# Designing a minibinder against a Photobacterium lectin-domain protein

The target is a bulb-type lectin domain-containing protein from Photobacterium.

Target sequence: MKKIYHLILLAILCSNNAFADGNVWLNSNNKSITPNAIIKNNQIWLPTNQTQTPNFIIYHQMDKNKVIQALTNNQGVIVIKSNQLWINETSAQPPFAILRSGNQIWLQDNHGTVANAVIKRDGTLWLSSNNSTIANAYIEGNNQRQDGFIIAALLLSQQL

Starting minibinder: MSEEEEDEKMRKALIKLAKEKIEQQIEYIYSNYGGLPEDVLEFIEEVKSKDVDSEENKKELVEIAEDIEDQREQFIAAMKQLKFLLKLLKILLQ

Predicted structure:
Amino acid sequence: MKKIYHLILLAILCSNNAFADGNVWLNSNNKSITPNAIIKNNQIWLPTNQTQTPNFIIYHQMDKNKVIQALTNNQGVIVIKSNQLWINETSAQPPFAILRSGNQIWLQDNHGTVANAVIKRDGTLWLSSNNSTIANAYIEGNNQRQDGFIIAALLLSQQL
Amino acid sequence: MSEEEEDEKMRKALIKLAKEKIEQQIEYIYSNYGGLPEDVLEFIEEVKSKDVDSEENKKELVEIAEDIEDQREQFIAAMKQLKFLLKLLKILLQ
Repeated sequence: MKKIYHLILLAILCSNNAFADGNVWLNSNNKSITPNAIIKNNQIWLPTNQTQTPNFIIYHQMDKNKVIQALTNNQGVIVIKSNQLWINETSAQPPFAILRSGNQIWLQDNHGTVANAVIKRDGTLWLSSNNSTIANAYIEGNNQRQDGFIIAALLLSQQL
Repeated sequence: MSEEEEDEKMRKALIKLAKEKIEQQIEYIYSNYGGLPEDVLEFIEEVKSKDVDSEENKKELVEIAEDIEDQREQFIAAMKQLKFLLKLLKILLQ
């Protein structure tokens, strides 16, 4: 086997780009020892999960057959595309939530002037219903904006 | 299997793996940054509609601008990764 093929294999395997991987701490302004959720490789893992399958799978295109297959396996599905997010949907419908400028998360049915959630530059996620000094989540990862969008949608849909 | 047959099998496997990684990278870029032009247009509309001499508004608008700058930097990094994967595929096709 040519030595260059080993180098190319290593380069591809080490070419870890940016899925929106991150660790999530709920009801916290900062990280601690054990995250409450882990987002990795388009999968979401919760600490109570004792199975070999993730709690949610993230897709970047609406694919009816993939969504049905995941739901049949008792896995939740999140589809994200161009600042739009769907939860457990098998067809193209209005999104559950929209990510707007300023890291604002808006539910489809919100016709008011206040976003349902916001992800701040320090990594904290705040629901509009939160009147305390403790964020609904703290997110540490390589794309806090995207991870915050996902976590906000899960909190707002009561999937967390 | 001869050494030449093993090398050709590995080359084809690497081409398939590189293609899969490139497709994943393209999906990631589009998913995360496909909305960036619209985010900039929305920001410009906010600048037009708000009192830019208000200290509260200035702080809010600057934070949005910084978020857009961060998104641009992340998009550039994602495109550089795509470029690297394309170079690897080019080597395999030669």

All structures and binding effects here are computed predictions, and experiments might show something different.

## 1. E23K and Q74E

For E23K with Q74E, the model expects binding to hold. Binder position 23, in helix 1, has no lasting partner with either charge. In helix 2, Q74 only grazes target N143, and glutamate gives up that contact. Little seems to be lost, and the starting design remains the current lead.

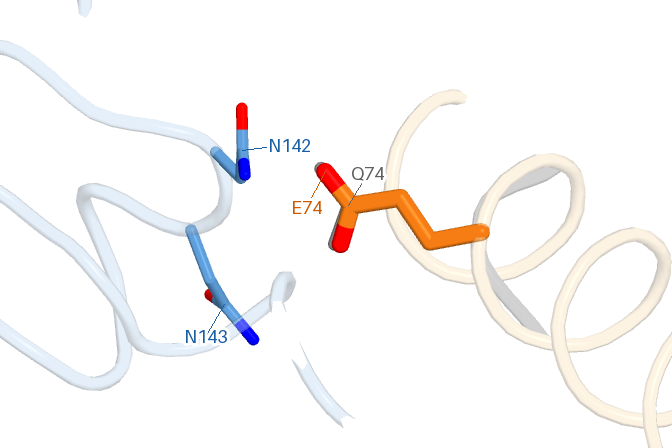
Binder mutation Q74E beside target N142 and N143, with the old side chain gray, the new one orange and target residues blue. Throughout, dashed lines are the polar contacts of just the one model drawn; the text counts only contacts that most of the models share.

## 2. I68L and L92F

The predicted consequence of I68L with L92F is greatly weakened binding. In the current lead, helix 2 sets L92 against target Y5 and I8, while I68 brushes target S101. The variant cannot be placed reliably on the target. A phenyl ring may be too bulky at 92, but neither mutation can be singled out.

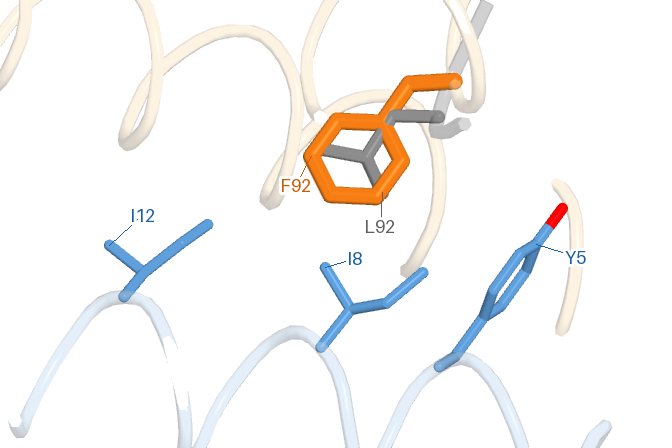
Binder mutation L92F near target Y5, I8 and I12.

## 3. K21I and D67S

If K21I with D67S is tested, it should come out behind the current lead. Binder I21 keeps the lysine's packing against target I12 and adds N16, while binder S67 still hydrogen-bonds to target N103. These local contacts do not explain the decline. The cost may lie elsewhere, as binder S31 and E66 lose hydrogen bonds to target I80 and R121, respectively.

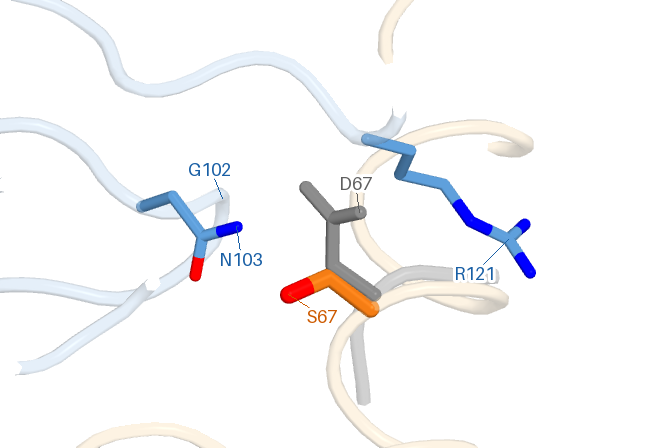
Binder mutation D67S beside target G102, N103 and R121.

## 4. G35I, E42K and I68R

Against the target, the form carrying G35I, E42K and I68R is predicted to perform far worse than the current lead. Binder E42 originally hydrogen-bonds to the backbone of target S101, while binder G35 and I68 lightly touch target loops. The variant's binding geometry is uncertain. Added bulk and positive charge plausibly suit this region poorly, given the target's R100.

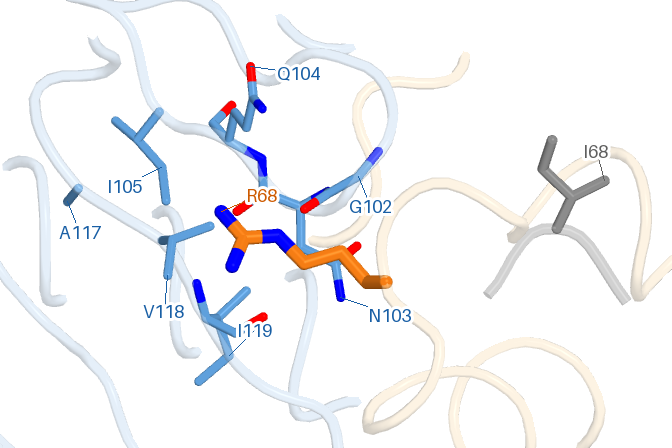
Binder mutation I68R, laid onto the earlier design's pose, near target G102 to I105 and A117 to I119.

## 5. E3F and L14Y

With E3F and L14Y, the model expects binding to fall. Binder E3 hardly reaches target M1, but binder L14 nestles among Y5, I8 and L9 on a target helix. A larger ring with a polar hydroxyl may fit that greasy patch badly, although there is no dependable model of the new contacts.

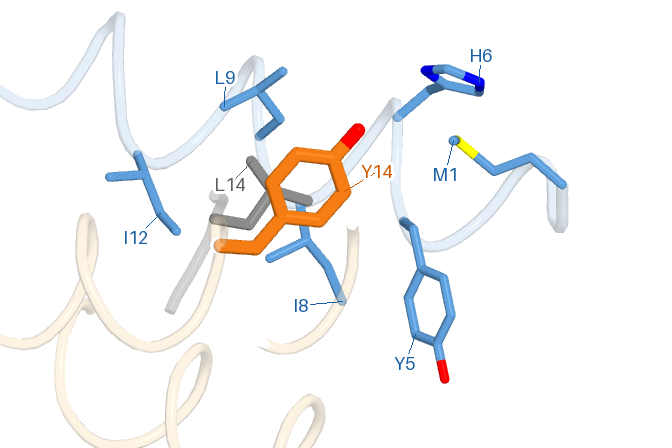
Binder mutation L14Y among target Y5, I8, L9 and I12.

## 6. Y28F, Y30H and Y33H

The computed consequence of Y28F, Y30H and Y33H is preserved binding. Without its hydroxyl, binder residue 28 loses a hydrogen bond to target N143 but still rests on A18 and F19. Binder H30 stays against target K81 and adds a backbone hydrogen bond with S82, while binder position 33 sheds only a marginal contact. Keeping rings at 28 and 30 appears sufficient, and the current lead stands.

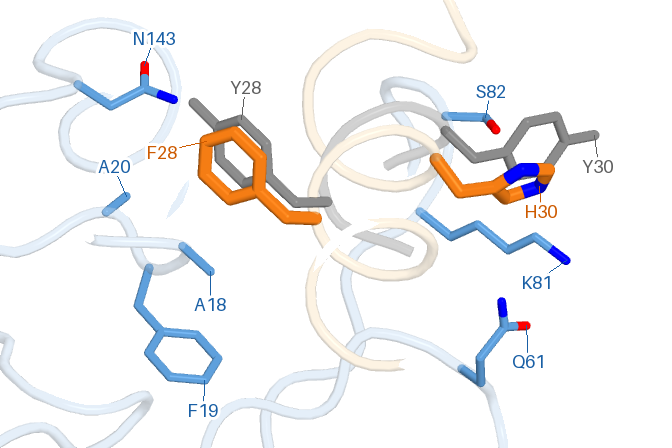
Binder mutations Y28F and Y30H with target A18, F19, K81, S82 and N143.

## 7. Y28F, A78D and Q81N

A variant with Y28F, A78D and Q81N should test level with the current lead. Binder F28 covers target A18, F19 and A20, again suggesting that the hydroxyl is dispensable. In helix 2, position 78 stays peripheral, and the shorter N81 loses the hydrogen bond to target S15 with no evident net cost. None of these mutations is kept.

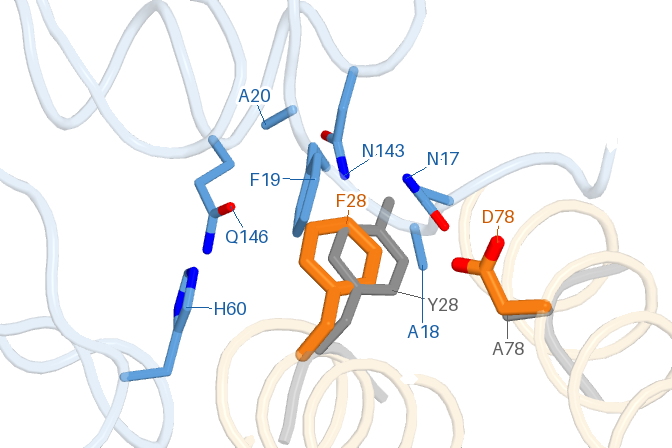
Binder mutations Y28F and A78D near target N17, A18, F19 and A20.

## 8. Q24L and L88I

The Q24L and L88I form is modelled as performing on a par with the current lead. Binder L24 lies against target F19, which glutamine scarcely reaches, and binder residue 88 shifts from target A11 to I12. The added nonpolar contact may be offset by polar bonds lost at target R121 and S15. The current lead is retained.

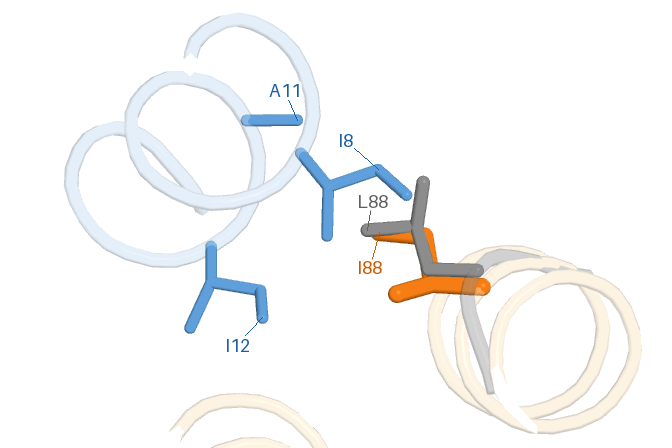
Binder mutation L88I beside target I8, A11 and I12.

## 9. L17A, D39A and D67E

For L17A, D39A and D67E together, binding is expected to drop. Binder A17 still meets target I12, though with less surface to offer. Binder A39 forfeits the aspartate's hydrogen bond to target N83 and salt bridge with R145. The binder's longer E67 makes its own bridge to R145 and contacts target G102 and N103, apparently without making up the losses.

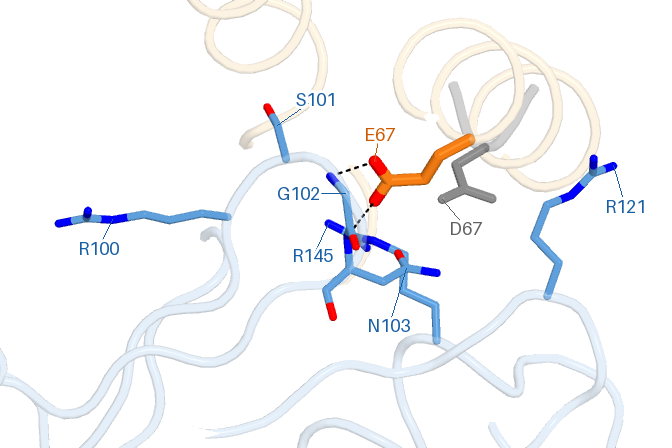
Binder mutation D67E with target G102, N103, R121 and R145.

## 10. E3P and E66L

The predicted result of E3P with E66L is essentially unchanged binding. Binder position 3 has almost no contact to lose. Leucine at 66 gives up the salt bridge with target R121, so that bridge seems expendable here, perhaps because binder D70 pairs with the same arginine. Neither mutation is carried forward.

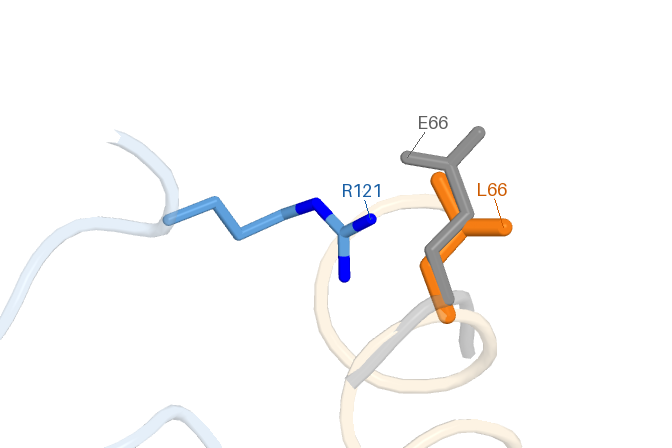
Binder mutation E66L next to target R121.

## 11. L17V, Y30S and L88F

If tested, the combination of L17V, Y30S and L88F should trail the current lead. In helix 1, the smaller V17 and S30 keep only faint contact with target I12 and K81, respectively. In helix 2, F88 reaches target I8 as well as A11. The thinner packing along helix 1 may outweigh that gain, or the ring itself may fit awkwardly.

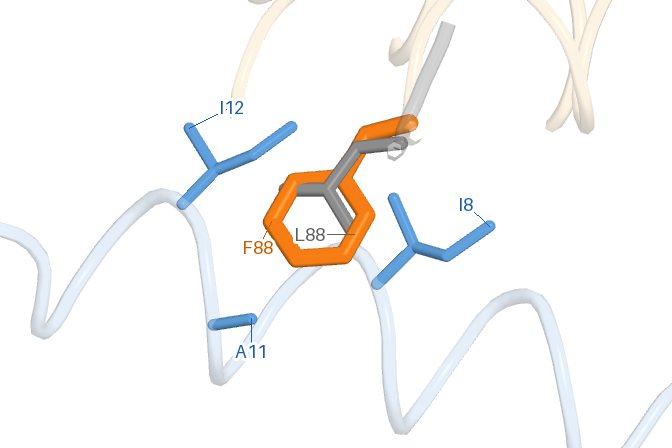
Binder mutation L88F against target I8, A11 and I12.

## 12. R11W, D70Y and L88W

The form with R11W, D70Y and L88W is predicted to bind less well than the current lead. Before mutation, binder R11 and L88 lie against target Y5 and A11, respectively, and binder D70 pairs with target R121. No trustworthy arrangement emerges for the variant, so crowding by the large rings and loss of the charge pair remain conjectures.

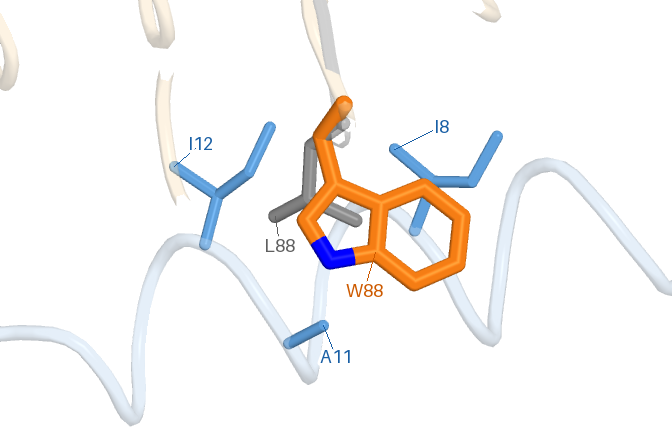
Binder mutation L88W near target I8, A11 and I12.

## 13. N32E, P37I and D39N

For N32E, P37I and D39N, the model expects binding to rise sharply. Binder E32 keeps the hydrogen bond to target N143, adds one to Q146 and forms a salt bridge with R145. Binder N39 surrenders its own bridge to that arginine but, unlike the earlier alanine, retains the hydrogen bond to target N83.

Binder position 37 has no stable target contact before or after, although replacing proline could steady helix 1. A carboxylate among two amides and an arginine is an attractive explanation, but the gain belongs to the three mutations together. This variant becomes the current lead.

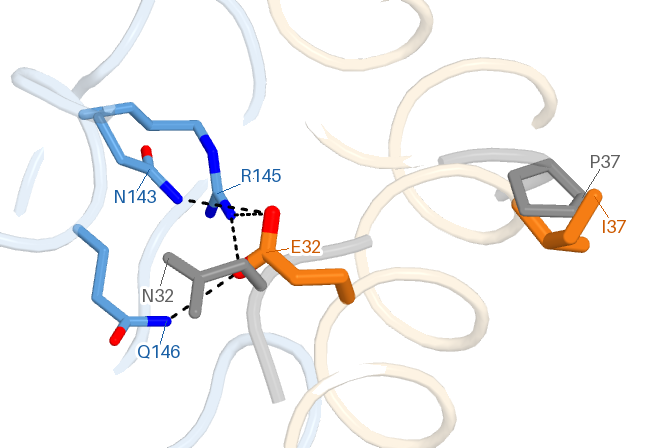
Binder mutations N32E and P37I, with target N143, R145 and Q146.

## 14. M10F, S31N and E66L

The modelled consequence of M10F, S31N and E66L is weakened binding. Binder F10 extends its packing to target L9. Binder N31 hydrogen-bonds to target H60 but loses the serine's bond to the S82 backbone, and binder L66 cannot form a salt bridge with target R121. Since E66L is tolerated in variant 10, suspicion leans toward positions 10 and 31, though the background now differs.

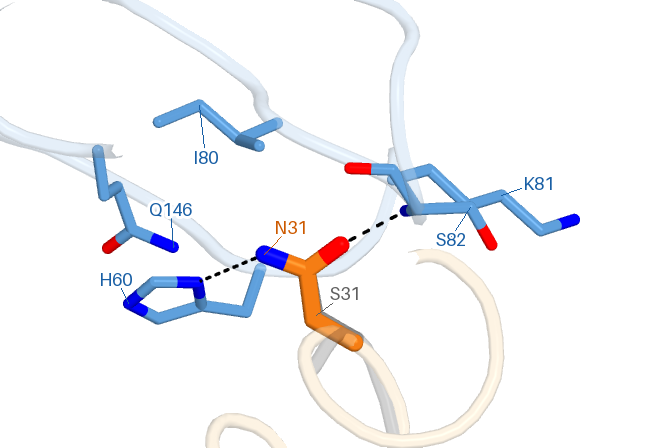
Binder mutation S31N among target H60, I80, K81 and S82.

## 15. E32D and D70S

Put to the test, E32D with D70S should fall behind the current lead. Binder D32 keeps the salt bridge with target R145 but, being one carbon shorter, loses the hydrogen bonds to N143 and Q146. Binder S70 no longer engages target R121. Reach may matter as well as charge at 32, although the loss at 70 could also account for the decline.

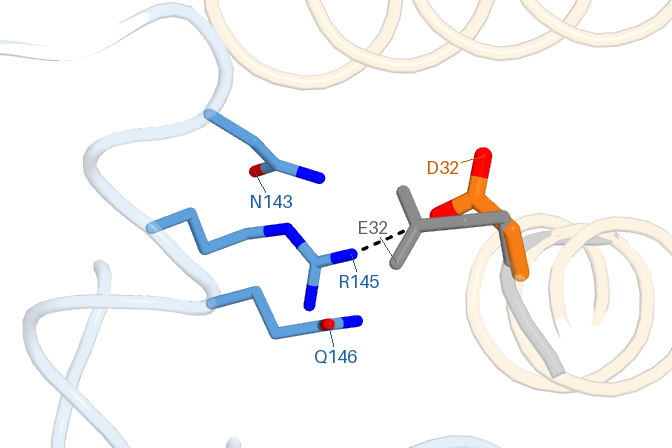
Binder mutation E32D beside target N143, R145 and Q146.

## 16. E23K and Q74H

Against the target, the E23K and Q74H form is predicted to perform better than the current lead. Binder Q74 rests against target N142 and N143, whereas H74 both packs against N143 and hydrogen-bonds to it. Binder K23 sits near the like-charged target K66, which is unlikely to help. As E23K also appears in the neutral variant 1, histidine is the likelier source of the gain. Both mutations are carried forward.

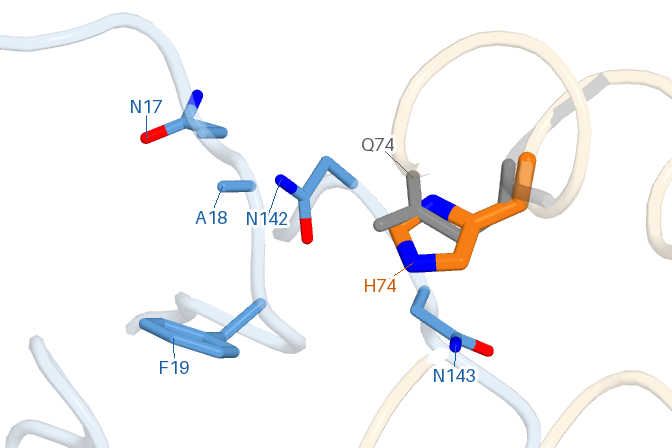
Binder mutation Q74H with target N17, A18, F19, N142 and N143.

## 17. E32N and H74Q

For the reversions E32N and H74Q, the model expects binding to fall steeply. Binder Q74 makes only glancing contact with target N142 and N143, losing the histidine's hydrogen bond. Binder N32 still hydrogen-bonds to target N143 and Q146, so the local contacts explain only part of the drop. Negative charge near target R145 may matter, even though E32 shows no direct salt bridge in the current lead.

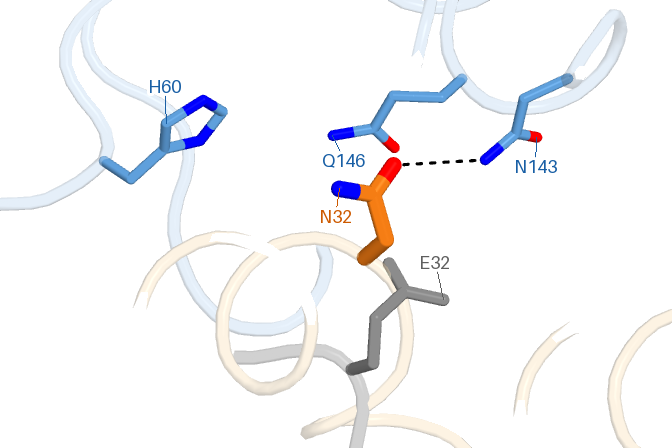
Binder mutation E32N near target H60, N143 and Q146.

## The resulting design

The best design overall is variant 16, which carries E23K, N32E, P37I, D39N and Q74H. It is predicted to bind far better than the starting design, and its interface is modelled with confidence.

Final sequence: MSEEEEDEKMRKALIKLAKEKIKQQIEYIYSEYGGLIENVLEFIEEVKSKDVDSEENKKELVEIAEDIEDQREHFIAAMKQLKFLLKLLKILLQ

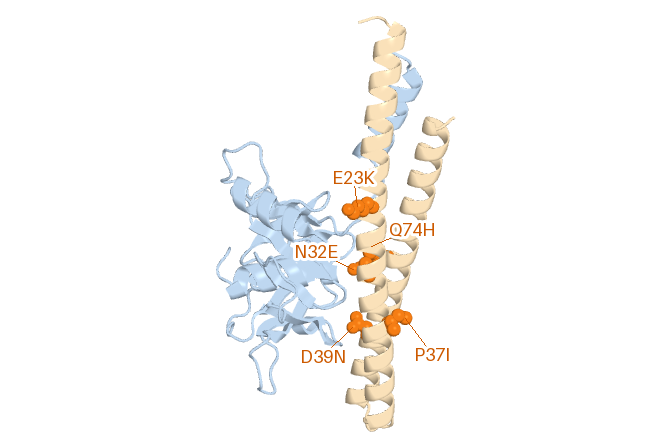
The whole final complex, with the target pale blue, the binder pale orange and side chains that differ from the start as orange spheres.

## What this target wants from a binder

The predictions favor well-placed polar partners for target N143, R145 and Q146: glutamate at binder position 32, in preference to aspartate or asparagine, and histidine at 74. The favored design also has serine at 31 for the target backbone at I80 and S82, isoleucine in place of proline at 37, and asparagine at 39 for target N83. Acids at binder positions 42, 67 and 70 complement target R100 and R121. Because mutations always come in groups here, each individual preference is an inference.

Along the target helix from Y5 to I12, the predictions favor keeping medium-sized nonpolar side chains at binder positions 10, 14, 17, 88 and 92. Rings at 28 and 30 cover target F19 and K81, respectively, and their hydroxyls appear optional.

The changes to avoid are those that accompany weaker predicted binding: aromatic bulk facing that target helix, smaller side chains at 17, alanine at 39, loss of the acid at 70, and positive charge at 42 and 68.